# How do mutations change an antibody's predicted binding to PrtN?

The target is the pyocin activator protein PrtN, from Pseudomonadota.

Target sequence: MSTPPDPTLAAALERELFARFGPLLGGDDLWGALGYPSMEAFRQALARNQLPVPVFPLPHRRGKFALVKDVAQWLAACRATATRPTPYSCLP

The site combines helices and loops, with hydrophobic side chains lying among charged ones. The binder is an antibody Fv with a heavy chain (HC) and a light chain (LC).

Starting design: VH: EVQLVQSGAEVKKPGESLKISCKGSGYDFTSSSIGWVRQMPGKGLEWMGMIQPRNSFTRYSPSFQGQVTISADKSITTAYLQWSSLKASDTAMYYCAREGIFGPFGIMAPWGQGTLVTVSS VL: DIVMTQTPLSSPVTLGQPASISCRSSQSLLEALGQTLLSWLQQRPGQPPRLLIYKVSNRASGVPDRFSGSGAGTDFTLKISRVEAEDVGVYYCMQRTLVPSTFGGGTKVEIK

Computed backbone of the complex, before any changes:
């Protein structure tokens, strides 16, 4: 069971991400924000259904996207997990 | 190689419209953003704004909001900067650059070669 | 907007001697994910800007190791350990932590 994200941190992260990218992350900034070392690593995780947030296509748009809100909430949850002693990383 | 190639120099009169271009090649054009930067003669660099070609999301510096339009046509891997009515104070060199933020790509590279716009009566 | 202040405005340097350029931001450049999005650019005469350093201290591909960046928070430094003739130009710091991205006013490095 995952640690609930800090609502204040999640909101701050969402604001900062939205200011830079709008409501959607895609391309290099998506796999970078999720902590993958490359597009190839991201695509392998996608193929194995191991991504930590929903990733979806849009009509008439190339590639895959994630909501900034979902990425912000996930990052906040990762930080909350990291502030307790735990044997696991929240990175995929 | 990853390249950004800009349209050629322009000489215009005040009040005329203009659209200059920045064509990307050697990478997936929709994987990154394109930023526009102004350099007035003998002056420093000013970030004007950016576009994500993937979804046409744009951001403008407050100094340029309402002064220019940034757009892209991903089918021809090209970003645009345009004015509806040029002023003499728009005389400058204009650069495009590929932008990224996260991972190892928190960078602004490469840059286009620049487009000199001269606006005079 | 984050104001970026560079000093000096001009840095005449003897060939082979070091140069040091300071950049100060009006607020911390640390962003919410823990990265500091400060870059250094070089603009040689008549050329477009070229990325030298990103995220404070990482050299871009093809940049000689005589260029180094350091700093944290609001204070940043670009150093050239031994200035060569090809290093003549204007150097800019740039932040990408907040929109709009902003640049320092530039520092002209020239051979005296």
């Amino acid at each position: 069971m995952s640690t609930p994200p800090d609502p204040t941190l999640a909101a701050a992260l969402e604001r900062e991400l939205f200011a830079r990218f709008g409501p959607l992350l895609g391309g290099d900034d998506l796999w970078g924000a999720l902590g993958y070392p490359s597009m190839e690593a991201f695509r392998q995780a996608l193929a194995r259904n191991q991504l930590p947030v929903p990733v979806f296509p849009l009509p008439h748009r190339r590639g895959k996207f994630a909501l900034v809100k979902d990425v912000a909430q996930w990052l906040a949850a990762c930080r909350a997990t990291a502030t307790r002693p735990t044997p696991y990383s929240c990175l995929p | 190689e990853v390249q950004l190639v800009q349209s050629g120099a322009e000489v215009k009169k005040p009040g005329e419209s203009l659209k200059i271009s920045c064509k990307g090649s050697g990478y997936d054009f929709t994987s990154s953003s394109i930023g526009w930067v102004r350099q007035m003669p003998g002056k420093g660099l000013e970030w004007m704004g950016m576009i994500q070609p993937r979804n046409s999301f744009t951001r403008y510096s407050p100094s340029f909001q309402g002064q220019v339009t940034i757009s892209a046509d991903k089918s021809i891997t090209t970003a645009y900067l345009q004015w509806s009515s040029l002023k003499a104070s728009d005389t400058a060199m204009y650069y495009c650059a590929r932008e990224g933020i996260f991972g190892p790509f928190g960078i602004m590279a490469p840059w286009g070669q620049g487009t000199l716009v001269t606006v005079s009566s | 907007d984050i104001v970026m202040t560079q000093t000096p405005l001009s840095s005449p340097v003897t060939l082979g001697q070091p140069a040091s350029i300071s950049c100060r931001s009006s607020q911390s450049l640390l962003e919410a994910l823990g990265q500091t999005l400060l870059s250094w650019l070089q603009q040689r005469p008549g050329q477009p800007p070229r990325l030298l350093i990103y995220k404070v201290s990482n050299r871009a591909s093809g940049v000689p190791d005589r260029f180094s960046g350091s700093g944290a928070g609001t204070d940043f430094t670009l150093k050239i350990s031994r200035v060569e003739a090809e290093d003549v130009g204007v150097y800019y710091c740039m932040q990408r932590t907040l929109v709009p991205s902003t640049f320092g006013g530039g520092t002209k490095v020239e051979i005296k």

Antibody residues are marked HC or LC and numbered sequentially along each chain; unmarked residues belong to the target. Each step is compared with the working design, the best variant up to that point. All structures and outcomes here are computed rather than measured.

## 1. HC R59M

HC R59, in CDR-H2, rests against target A19 and hydrogen-bonds to its backbone. Might you tell me whether HC R59M makes the antibody a weaker binder?

Prediction: Yes, a weaker binder. The variant cannot be placed reliably on the target. Methionine cannot donate arginine's side-chain hydrogen bond, which may explain the loss. Arginine stays.

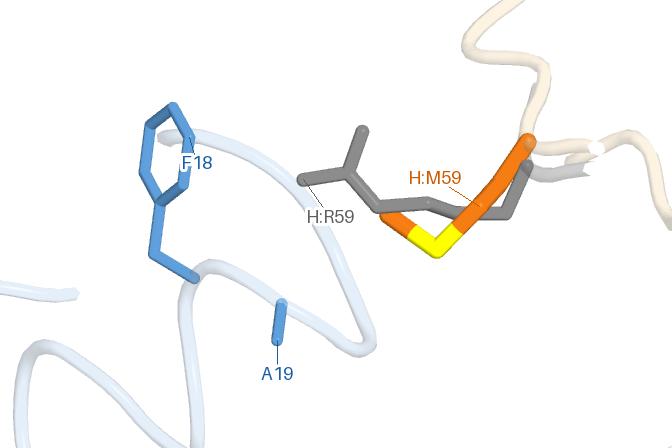
HC R59M laid onto the earlier design's pose near target F18 and A19, with the old side chain gray, the new one orange and target residues blue. Each close-up shows one of several predicted models, with close polar atoms joined by dashes; some don't hold up in repeat predictions, and the text doesn't count them.

## 2. HC D28L/LC L33G

HC D28, in CDR-H1, grazes target R62, while LC L33, in CDR-L1, lies against target L13 and L75. Could HC D28L/LC L33G weaken the interaction?

Prediction: Yes, it likely does, and neither mutation is kept. No dependable bound structure emerges. Glycine would remove a hydrophobic contact and could loosen its loop, but either mutation may be responsible.

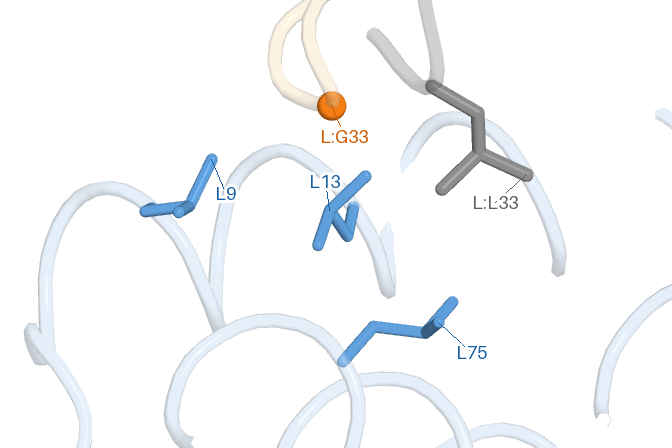
LC L33G with target L9, L13 and L75.

## 3. HC I101N/F105D

In CDR-H3, HC I101 sits against target R20 and F21, and its backbone hydrogen-bonds to D29. HC F105 has no consistent partner. Does HC I101N/F105D make the antibody stickier?

Prediction: No, about equally sticky, so the working design stands. HC N101 only brushes D29, and HC D105 makes no lasting contact. The contacts do not explain why the lost packing costs so little.

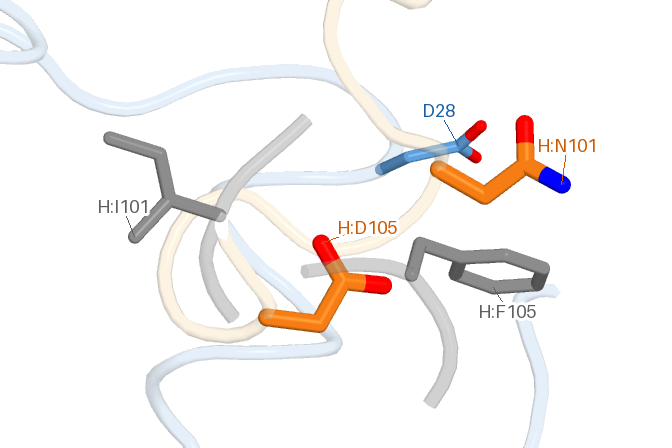
HC I101N/F105D near target D28, with the old binder laid onto the new pose.

## 4. HC S31Y

HC S31, in CDR-H1, shares a backbone-to-backbone hydrogen bond with target D28. Which direction does affinity move with HC S31Y?

Prediction: Downward. The variant's position on the target is uncertain. Where two backbones approach this closely, there may be too little room for a tyrosine ring. Serine stays.

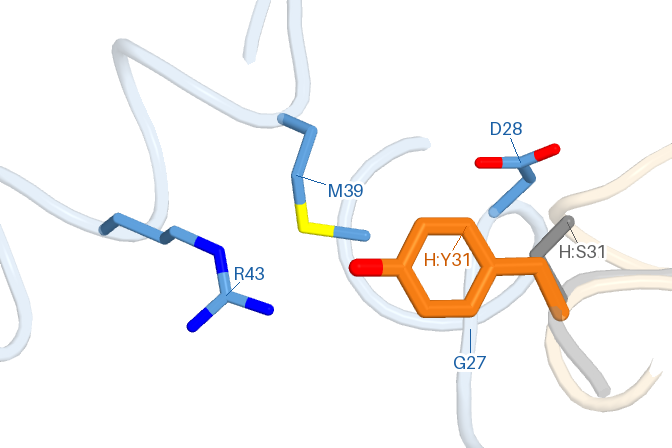
HC S31Y laid onto the earlier design's pose, with target G27, D28, M39 and R43.

## 5. LC A32D/R96S

LC A32, in CDR-L1, touches target L13 and hydrogen-bonds through its backbone to E16. LC R96, in CDR-L3, just reaches R20. Verdict on LC A32D/R96S?

Prediction: Neutral, and the pair is set aside. LC D32 loses alanine's contacts and puts a negative charge near the acidic E16, while LC S96 gains a backbone hydrogen bond to R20. These effects may cancel, or both may be small.

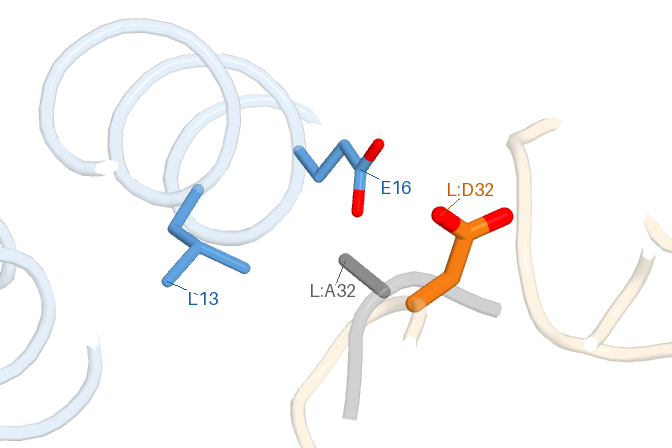
LC A32D with target L13 and E16.

## 6. HC R54G/I101F

HC R54, in CDR-H2, leans on target G26 and F65 and hydrogen-bonds to the backbone of R62. HC I101 contacts R20, F21 and D29. I wonder, does HC R54G/I101F make a weaker binder?

Prediction: Not weaker; far stronger, in fact. Both mutations enter the working design. HC G54 only skims R61, R62 and F65. HC F101 keeps the backbone bond to D29 and now packs against that residue as well as R20 and F21. The larger ring may fill this surface better, though this step alone cannot divide the credit.

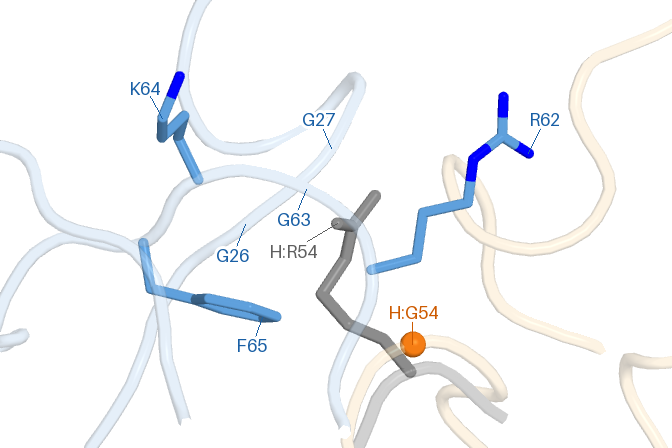
HC R54G with target G26, G27 and R62 through F65.

## 7. HC P104Y

HC P104, in CDR-H3, makes only glancing contact with target W31 in the working design. Could HC P104Y weaken the interaction?

Prediction: Yes, it likely weakens it greatly, and proline stays. With no trustworthy model of the complex, the cause is uncertain. Tyrosine may be too bulky, or the loop may depend on proline's restricted backbone.

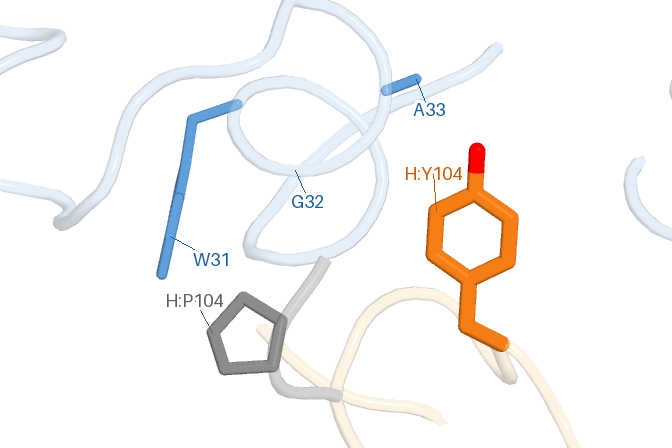
HC P104Y laid onto the earlier design's pose, with target W31, G32 and A33.

## 8. HC P104A

The same proline, at the edge of target W31, now becomes a small residue. Does HC P104A make the antibody stickier?

Prediction: No, far less sticky, and again the binding geometry is unresolved. Since small and large replacements both fare badly, bulk alone is an unlikely explanation. Proline, which is retained, probably shapes CDR-H3 so that its neighbors meet the target.

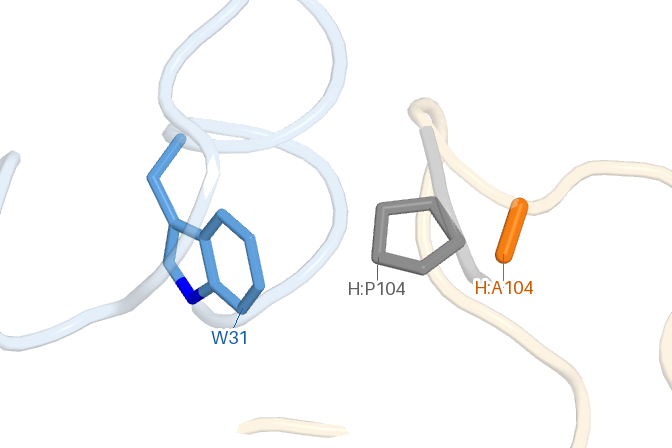
HC P104A laid onto the earlier design's pose, with target W31.

## 9. HC G54R

HC G54 lightly touches target R61, R62 and F65. Which way does affinity move with HC G54R, which restores the starting residue?

Prediction: Nowhere; it stays about the same, and glycine remains. Arginine recovers its packing with G26 and F65 and its bond to the R62 backbone, apparently for no net benefit. This points to HC I101F as the source of the gain in step 6.

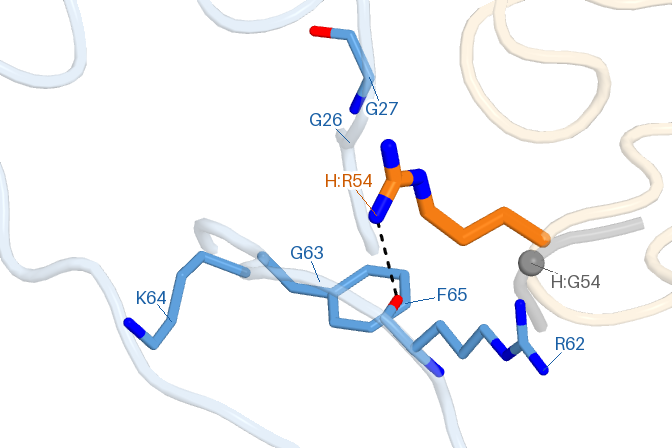
HC G54R with target G26, G27 and R62 through F65.

## 10. LC E31N

LC E31, in CDR-L1, lies near target E16 in the starting design but has no stable contact in the working design. Verdict on LC E31N?

Prediction: Beneficial, and it joins the working design. LC N31 makes only faint contact with E16, so the gain may come from removing repulsion between two acidic side chains. That reading is tentative, since the pair in step 5 adds an acid near E16 at no net cost.

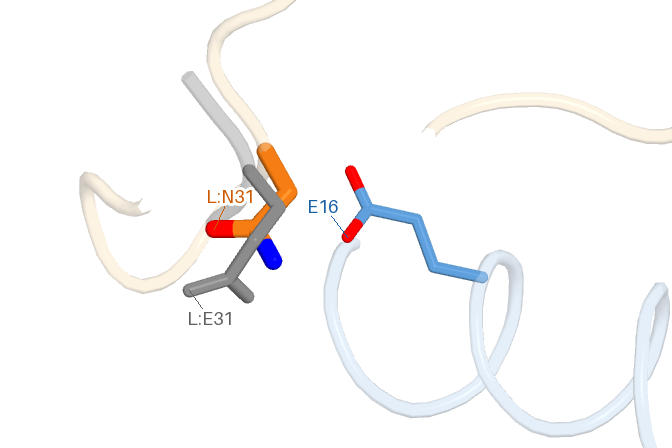
LC E31N with target E16.

## 11. HC S31I

HC S31 now makes two hydrogen bonds with target D28, one between backbones and one through its side chain. Would you tell me whether HC S31I makes a weaker binder?

Prediction: Yes, a much weaker one, so serine is kept. Isoleucine preserves the backbone bond and presses against D28 and W31, but has no hydroxyl for the second bond. Together with the tyrosine result, this suggests that the position suits a small, polar residue.

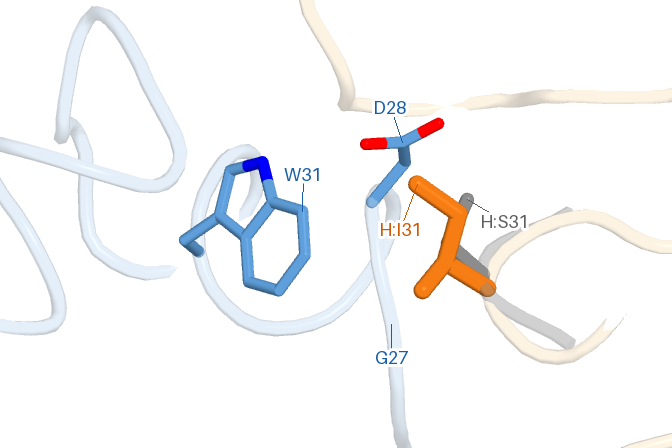
HC S31I with target G27, D28 and W31.

## 12. LC L33V/R96K

LC L33 rests on target L13, and the backbone of LC R96 hydrogen-bonds to R20. Could LC L33V/R96K weaken the interaction?

Prediction: Yes, likely by a wide margin, and both mutations are dropped. LC V33 still meets L13, and HC P104 gains packing against W31. LC K96 keeps the backbone bond but settles against R20, bringing two positive charges together. Repulsion is a plausible cause, although the valine may also contribute.

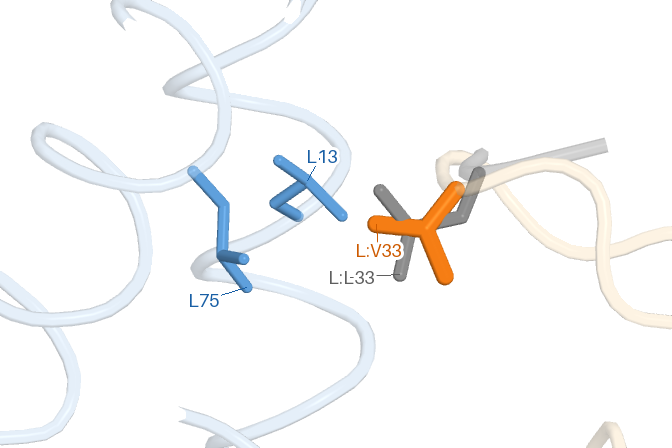
LC L33V with target L13 and L75.

## 13. LC S101D

LC S101, in CDR-L3, hydrogen-bonds to target R20. Does LC S101D make the antibody stickier?

Prediction: No, about equally sticky, and serine stays. Aspartate forms a salt bridge with R20, but this replaces an existing bond, and the cost of stripping water from a charged group may offset the attraction.

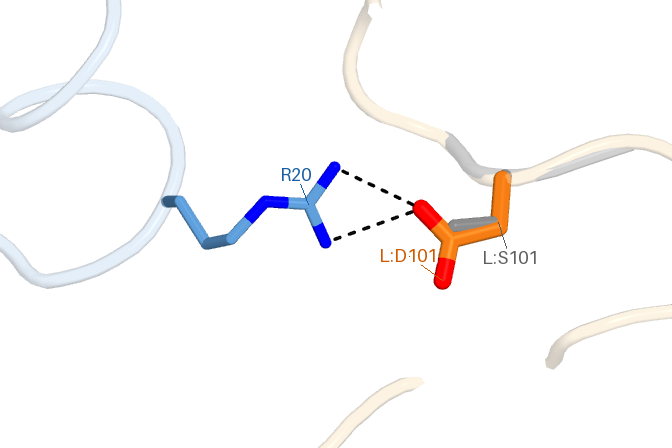
LC S101D with target R20.

## 14. HC F101I

HC F101 lies against target R20, F21 and D29, with a backbone hydrogen bond to D29. Which direction does affinity move with HC F101I, a return to the starting residue?

Prediction: Downward, so phenylalanine is retained. Isoleucine keeps the bond and the contacts with R20 and F21 but loses the packing against D29. Elsewhere, HC K74 comes near the similarly charged R61. This single reversal supports a benefit from the ring, probably through its broader contact.

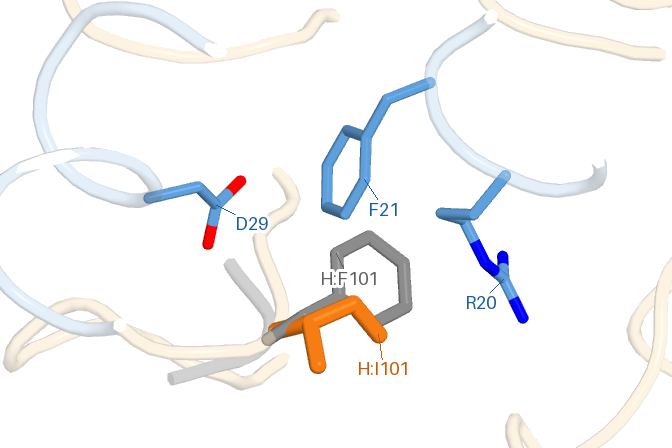
HC F101I with target R20, F21 and D29.

## 15. LC L33N

LC L33 makes a hydrophobic contact with target L13. Verdict on LC L33N?

Prediction: Neutral, and leucine remains. Asparagine, polar but similar in size, still lies against L13, so a hydrophobic residue seems optional here. HC K74 again approaches R61, suggesting that this proximity alone does not explain the loss in step 14.

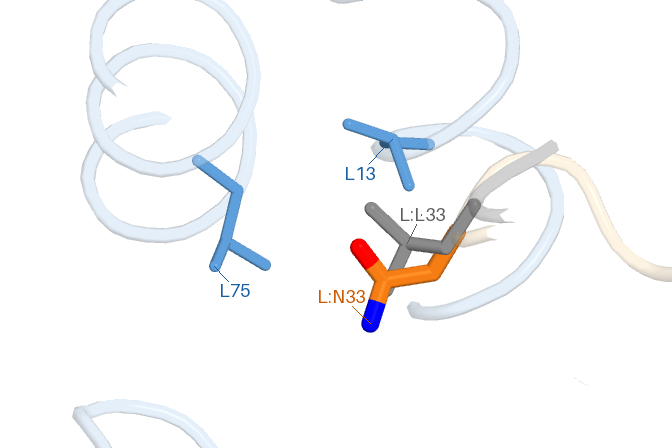
LC L33N with target L13 and L75.

## 16. HC F105K

In the working design, HC F105 in CDR-H3 lies against target D28 and W31. May I ask whether HC F105K makes a weaker binder?

Prediction: Not weaker; much stronger, and lysine enters the working design. HC K105 keeps both contacts and adds a salt bridge with D28, while HC P104 gains packing against W31. Lysine's long carbon chain probably stands in for the ring while its charged tip pairs with the acid. Aspartate here in step 3 has no lasting target contact, which may be why that variant shows no charge penalty.

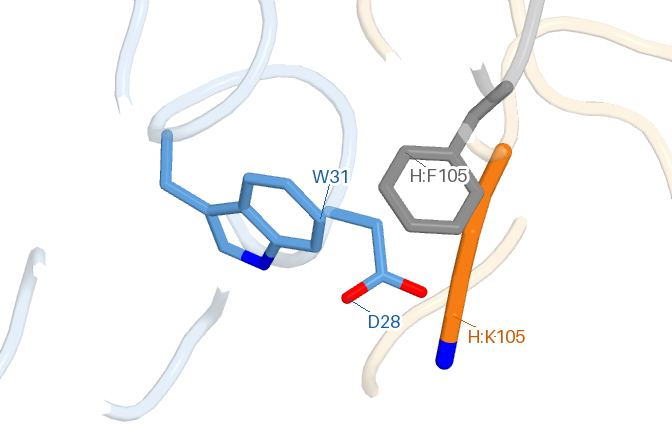
HC F105K with target D28 and W31.

## Which design ranks highest?

The best design carries HC R54G/I101F/F105K and LC E31N. It is predicted to bind far better than the starting design, and its interface is modelled with confidence.

Final design: VH: EVQLVQSGAEVKKPGESLKISCKGSGYDFTSSSIGWVRQMPGKGLEWMGMIQPGNSFTRYSPSFQGQVTISADKSITTAYLQWSSLKASDTAMYYCAREGFFGPKGIMAPWGQGTLVTVSS VL: DIVMTQTPLSSPVTLGQPASISCRSSQSLLNALGQTLLSWLQQRPGQPPRLLIYKVSNRASGVPDRFSGSGAGTDFTLKISRVEAEDVGVYYCMQRTLVPSTFGGGTKVEIK

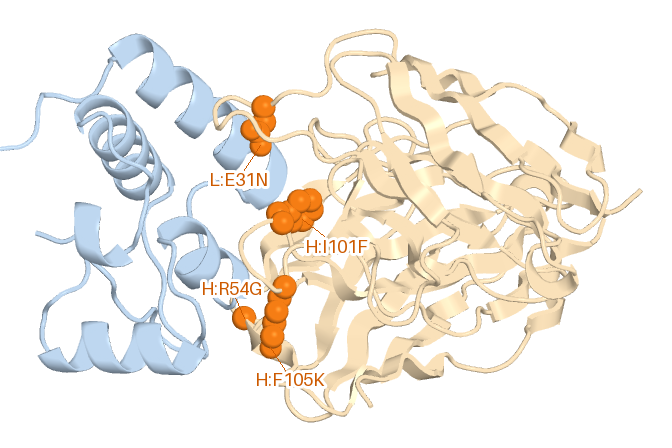
The whole final complex, with the target pale blue, the binder pale orange and the side chains that differ from the start as orange spheres.

## What does PrtN want from a binder?

The predictions favor an interface centered on CDR-H3: phenylalanine at HC 101 against target R20, F21 and D29, proline at HC 104 beside W31, and a long, positive side chain at HC 105 reaching D28. HC F102, never varied here, covers L17, F21, D29, G32 and A33.

Around that center, they favor a small hydrogen-bonding serine at HC 31 facing target D28, arginine at HC 59 bonding to the backbone of F18 and A19, and neutral asparagine over glutamate at LC 31 near E16. CDR-L3 surrounds R20 with hydrogen bonds. There is some freedom at HC 54 (glycine or arginine), LC 33 (leucine or asparagine) and LC 101 (serine or aspartate).

The predictions argue against replacing HC P104, putting a bulky residue at HC 31, or giving up the hydrogen bonds of HC R59. More tentatively, they disfavor like charges close to target E16 or R20.